Scientist: The target is a TonB C-terminal domain-containing protein from unclassified Puniceicoccaceae, possibly just one domain of it: MSAAFGLGGFSTRPDAMAEMKEFFMVSELDEKPRMINFVRPEKPFLLRKDRVSGYTRVRFRVDENGDMLRIERFTETTHPILEDSVRAVFKRWKMTEPRKNGRPVKAIVELPIKF

The starting minibinder is: GVSEEALKRAFSKYRDYAKENGKHPFEFSTEEVLAFIENHLTEEERANLKEYAGPAAKDDEDFVQHFFIAYTLFFA

Colleague: All the structures and binding outcomes here are computer predictions, not measurements.

Scientist: What happens with E61D+Q65M+L73I in the binder?

Colleague: That mutant ranks far worse than the start, which remains the working design. Q65, on the binder's fourth helix, hydrogen-bonds to the backbone of target P112 and K114. Methionine still lies against target F38 and I113, but its side chain cannot make those bonds. Binder I73 also trades contact with target V26 for K32, while position 61 only grazes target R40 either way. The lost hydrogen bonds are a plausible cause, though the substitutions aren't separated.

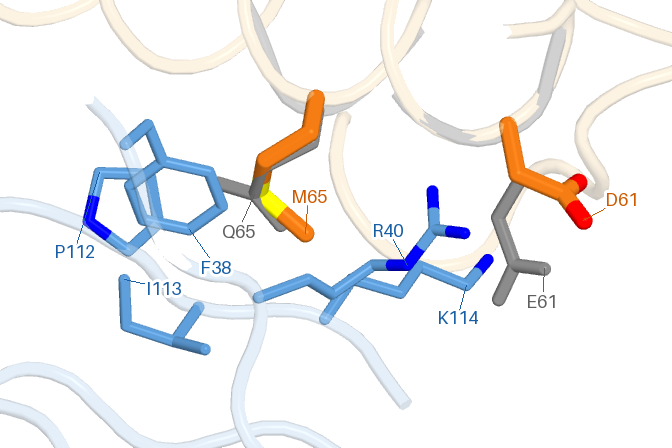
Binder Q65M and E61D near target F38, R40, P112, I113 and K114, with old side chains gray, new ones orange and target residues blue. Each close-up shows one of several predicted models, with close polar atoms joined by dashes; the text counts only contacts that most of the models share.

Scientist: What about Y52R, in the third helix?

Colleague: Predicted binding is improved, and R52 enters the working design. The tyrosine rests against target R34 and hydrogen-bonds to its backbone. Arginine keeps the contact, but loses the bond and puts like charges close together, so the local chemistry doesn't explain the gain. Elsewhere, binder L73 and F74 gain backbone bonds to target K32, while binder F26 and F28 lose theirs to target K114. The binder may be settling differently.

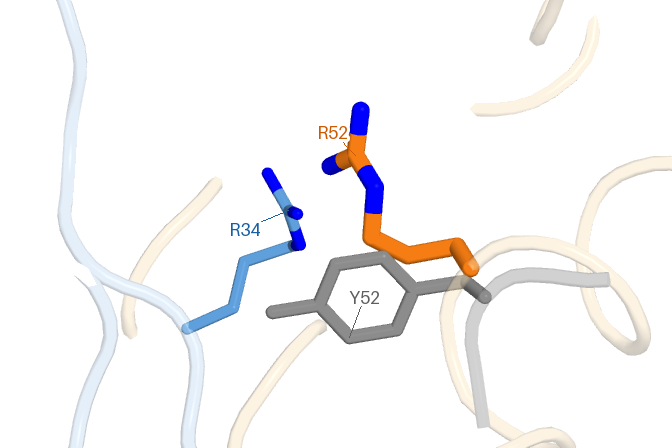
Binder Y52R beside target R34.

Scientist: And F26Y, in the binder's loop?

Colleague: It ranks about the same, so F26 stays. The phenylalanine sits against target Y55 and P112. Tyrosine keeps both, adds a hydrogen bond to target R57, and the loop's backbone bonds to target K114 return. An exposed hydrogen bond often just replaces one with water, which may be why the additions bring no benefit.

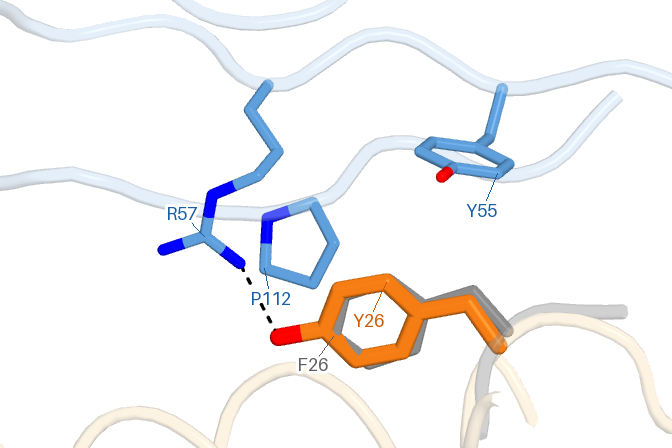
Binder F26Y with target Y55, R57 and P112.

Scientist: How does D62N+F68M+I69E fare, all on the fourth helix?

Colleague: Predicted binding is essentially unchanged, and none is carried forward. Binder N62 loses the aspartate's salt bridge to target R40. M68 gives up the ring's contact with target K114, although binder V64 now touches that lysine. E69 stays against target L111 but leaves M35. Putting a charge beside a hydrophobic patch would normally be costly, and the contacts don't show why it is tolerated.

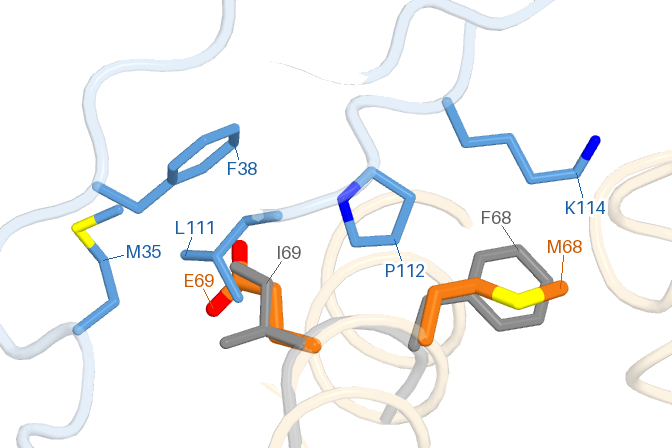
Binder I69E and F68M near target M35, F38, L111, P112 and K114.

Scientist: What does L73R do, farther along that helix?

Colleague: It is predicted to destabilize the complex, so the leucine stays. Binder L73 nestles against target V26 and L111. Arginine leaves both, lying instead along target K32 and hydrogen-bonding to the backbone of P33. I infer that this bond doesn't repay the lost hydrophobic contact, particularly with a positive charge brought near a lysine.

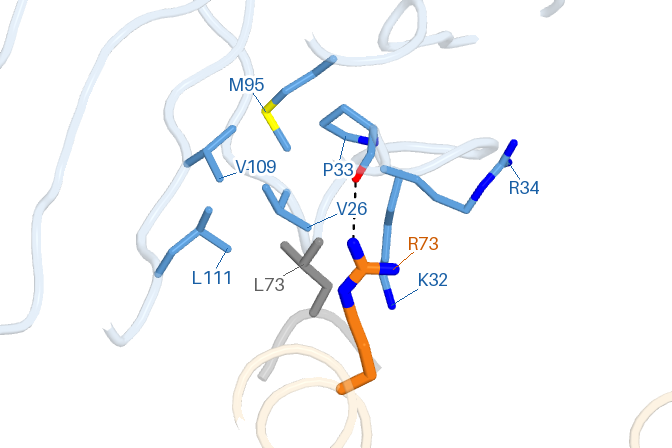
Binder L73R among target V26, K32, P33, R34, M95, V109 and L111.

Scientist: And H24F+T72Y?

Colleague: The pair scores below the working design and is dropped. H24, in the binder's loop, brushes target Y55 and E76, whereas phenylalanine finds no lasting contact. On the fourth helix, Y72 touches target P112 just as threonine does. Binder D62 also loses its salt bridge to target R40, and binder H66 leaves target M35. The bulky tyrosine might shift the helix, but either substitution could be responsible.

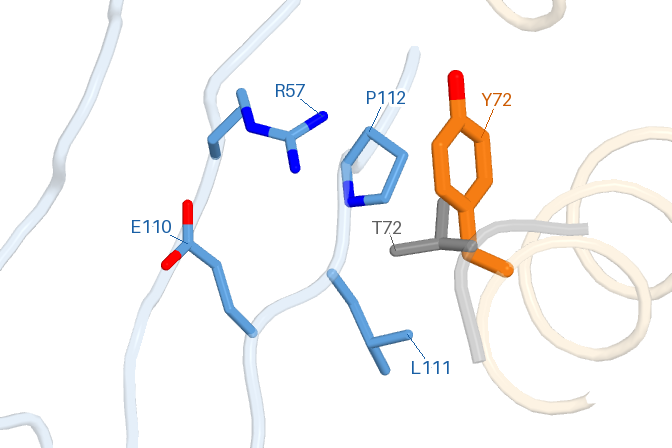
Binder T72Y near target R57, E110, L111 and P112.

Scientist: What about E61D+F63Y+T72A?

Colleague: This mutant is predicted to bind more tightly and becomes the working design. Little changes at the substituted positions: binder D61 skims target R40, Y63 has no persistent target contact, and A72 still meets target P112. The binder's loop, however, now brings H24 against target Y55 and restores the F26 and F28 backbone bonds to target K114, while the backbone bonds to target K32 disappear. A smaller residue at 72 may let the loop seat better, but no substitution can be credited alone.

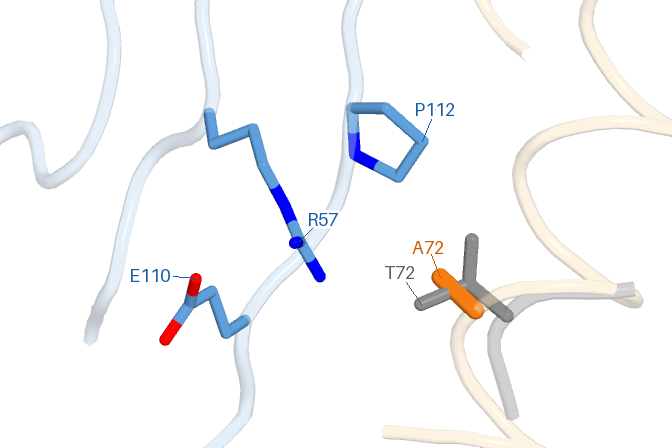
Binder T72A near target R57, E110 and P112.

Scientist: What comes of E27G+D62Q?

Colleague: It scores level with the working design, which stays as it is. Binder E27 only brushes target Y55 and K114, so glycine has little contact to lose. Binder Q62 exchanges the salt bridge to target R40 for glancing contact with R40 and F38. This resembles the mutant containing D62N and suggests that the bridge is dispensable.

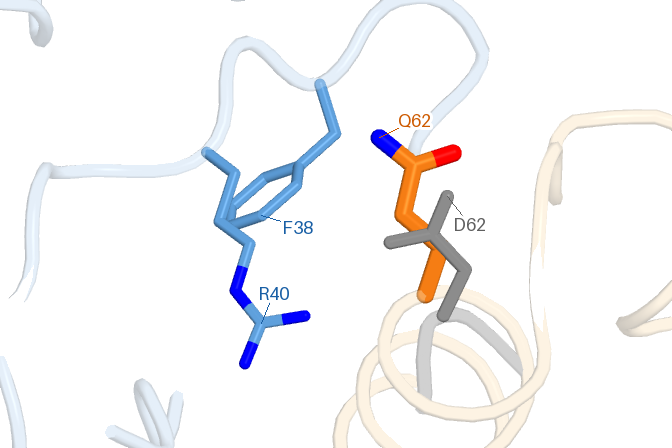
Binder D62Q with target F38 and R40.

Scientist: And I69M+F75N?

Colleague: That is predicted to stabilize the complex, and both join the working design. Binder I69 touches target F38 and L111 at this stage, and methionine reaches M35 as well. A long, flexible, nonpolar side chain plausibly suits that broad hydrophobic patch. Neither residue at binder position 75 holds a target contact, but neighboring A76 now meets target V26, so F75N may contribute indirectly.

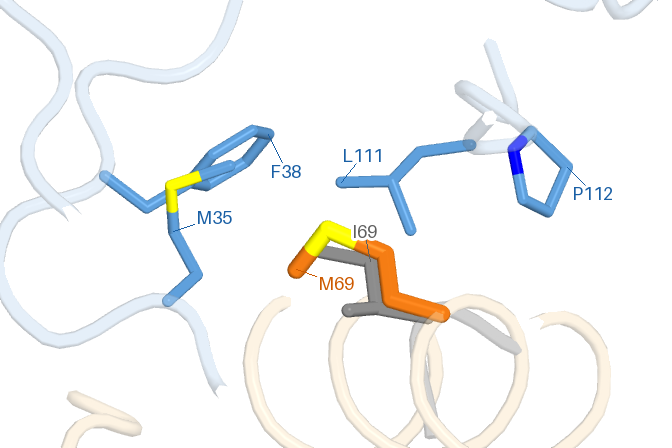
Binder I69M with target M35, F38, L111 and P112.

Scientist: What does E4D do, in the first helix?

Colleague: Predicted binding is about the same, so E4 is retained. The glutamate makes only marginal contact with target K32, and the shorter aspartate loses even that. The opposite charges apparently contribute little here.

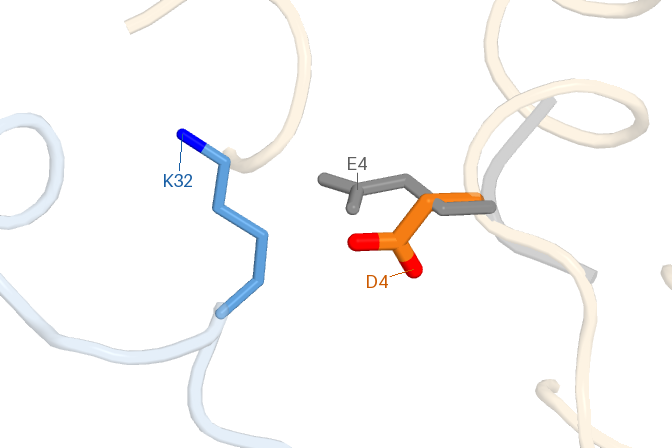
Binder E4D near target K32.

Scientist: How about E27R+R52Q+L73I?

Colleague: It ranks alongside the working design and isn't adopted. Binder R27 leans on target Y55. Q52 keeps contact with target R34 but loses the hydrogen bond that arginine by now makes to the backbone of target P33. I73 holds target V26 and L111, swapping P33 for K32, and binder E4 gains a salt bridge to that lysine.

L73I is tolerated here, and E61D appears in a mutant that ranks better. That points toward Q65M as the trouble in the first mutant, although the backgrounds differ.

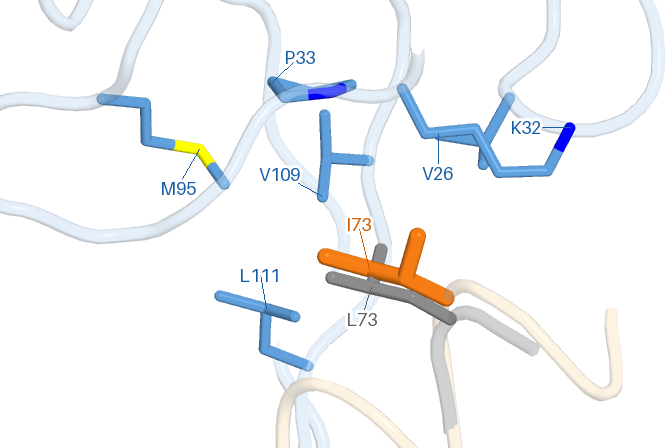
Binder L73I among target V26, K32, P33, M95, V109 and L111.

Scientist: And H24N?

Colleague: The ranking hardly moves, and histidine stays. Binder H24 now both touches target Y55 and hydrogen-bonds to it, and asparagine does the same. Either polar side chain seems able to fill this role.

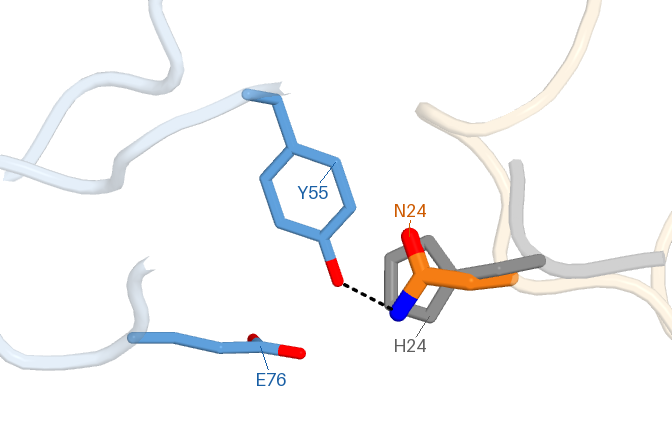
Binder H24N with target Y55 and E76.

Scientist: What about E27Q, in the same loop?

Colleague: Predicted binding is again unchanged, so the working design keeps E27. Glutamate and glutamine both just graze target Y55 and K114. Together with the mutants carrying glycine and arginine, this suggests that charge at binder position 27 matters little.

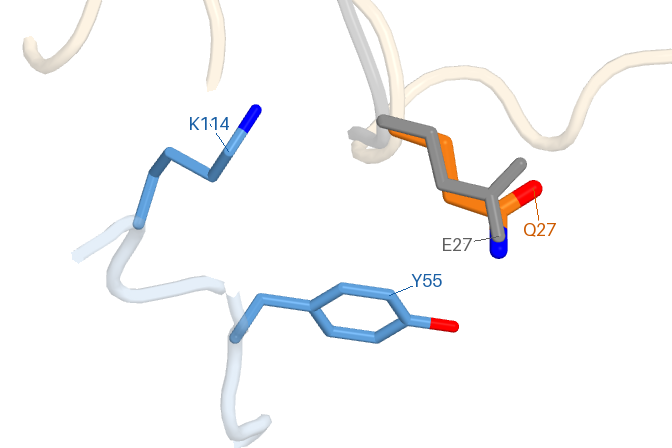
Binder E27Q near target Y55 and K114.

Scientist: What happens with F28S+L73F+F74T?

Colleague: It scores far below the working design and is set aside. Binder S28 keeps the backbone bond to target K114. F73 retains target V26 and L111 and extends to M95 and V109, but T74 loses the ring's contact with target K32. The bond from binder R52 to target P33 goes too, as does the contact of binder A76 with target V26. The larger residue at 73 may displace the end of the helix, or removing the aromatics at 28 and 74 may weaken the binder's own packing. This mutant can't distinguish those explanations.

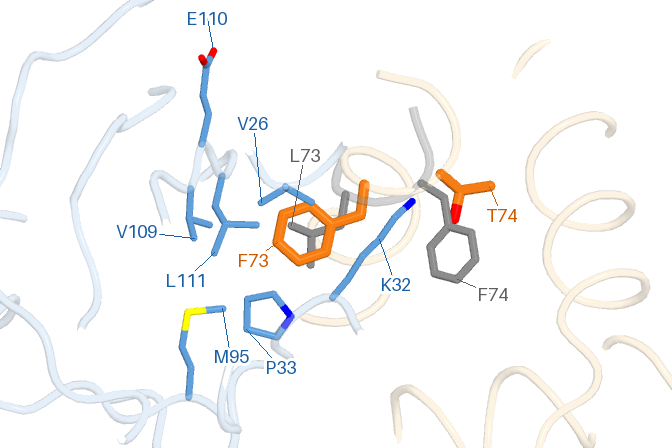
Binder L73F and F74T near target V26, K32, P33, M95, V109, E110 and L111.

Scientist: And E4N?

Colleague: It scores about even, and glutamate stays. Like aspartate, asparagine loses the faint contact with target K32. Binder L73 gains a backbone bond to that lysine without evident benefit. Position 4 looks peripheral.

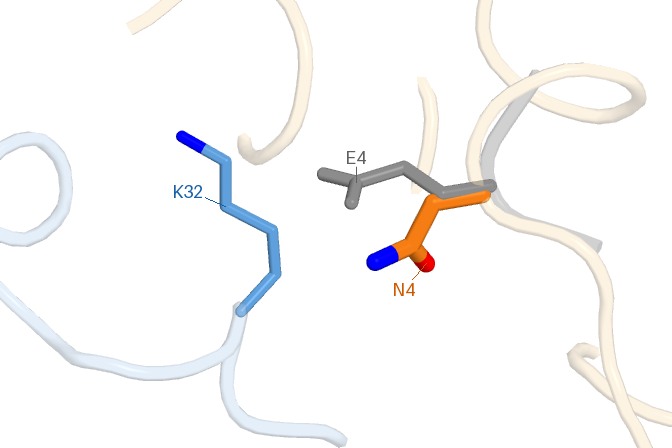
Binder E4N near target K32.

Scientist: How does D61Y+A76V fare?

Colleague: There is no real change in predicted binding, and neither is kept. Binder D61 has a backbone hydrogen bond with target R40 in the working design. Tyrosine instead lies against R40 and bonds to the backbone of target K114. At the binder's tip, V76 loses alanine's contact with target V26. The gains and losses may cancel, or may all be minor.

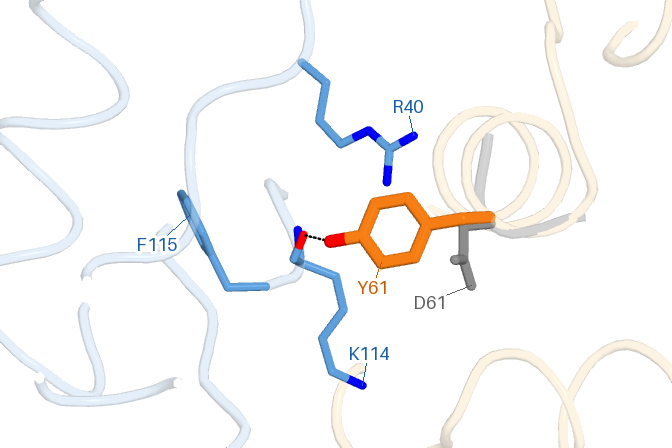
Binder D61Y with target R40, K114 and F115.

Scientist: And Y14F+M69Y?

Colleague: That mutant is predicted to bind more weakly, so the working design stands. Binder position 14, in the first helix, has no stable target contact with either residue. Y69 keeps methionine's partners, target M35, F38 and L111, and adds I113. However, binder D61 loses its bond to target R40, and binder L73 leaves target P33. A rigid ring may fit less comfortably than a flexible chain, though an effect of Y14F on the fold can't be excluded.

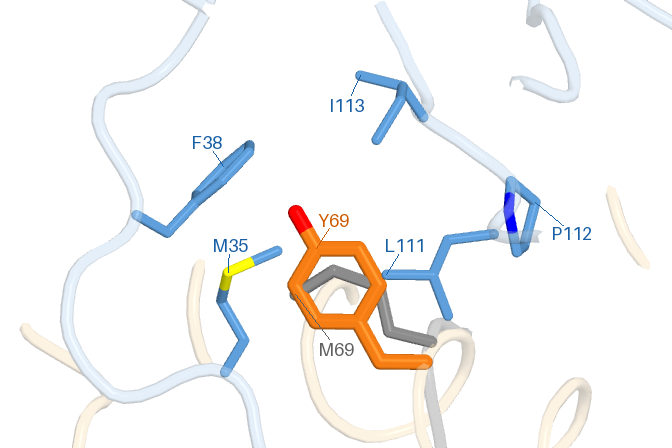
Binder M69Y with target M35, F38, L111, P112 and I113.

Scientist: Which design is best overall?

Colleague: The one carrying Y52R+E61D+F63Y+I69M+T72A+F75N. It ranks far better than the start, and its interface is predicted with confidence: GVSEEALKRAFSKYRDYAKENGKHPFEFSTEEVLAFIENHLTEEERANLKERAGPAAKDDDDYVQHFFMAYALFNA

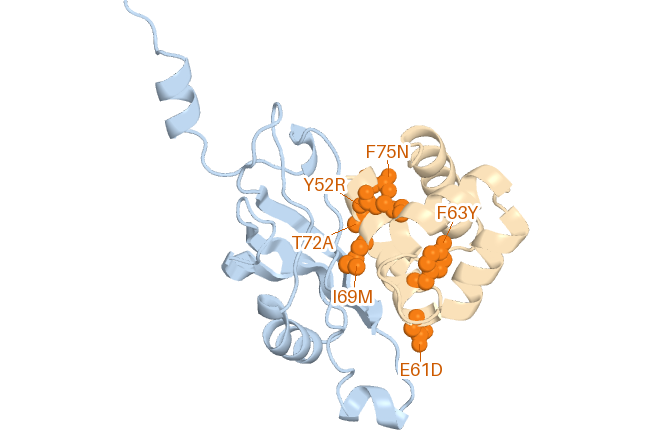
The final complex, with the target pale blue, the binder pale orange and side chains that differ from the start as orange spheres.

Scientist: So what does this target want from a binder?

Colleague: The predictions favor a helix laid across the target's hydrophobic surface, with hydrogen bonds along the strand at P112 to K114. On the binder, that means glutamine at 65 to bond with the strand's backbone, flexible methionine at 69 against target M35, F38 and L111, and a medium aliphatic residue at 73 against target V26 and L111. Alanine is enough at 72, opposite target P112.

The neighboring binder loop supplies an aromatic ring at 26 against target Y55 and P112, histidine or asparagine at 24, and backbone bonds to target K114. Arginine is preferred to tyrosine at binder position 52, with glutamine apparently tolerated. Binder positions 4, 27 and 62 are permissive, and salt bridges seem to add little.

The clearest thing to avoid is arginine at binder position 73. Replacing binder Q65 with a nonpolar residue, putting large rings at 69, 72 or 73, and removing F28 or F74 also look risky, though those warnings come from combined substitutions. Throughout, extra contacts alone don't reliably improve predicted binding.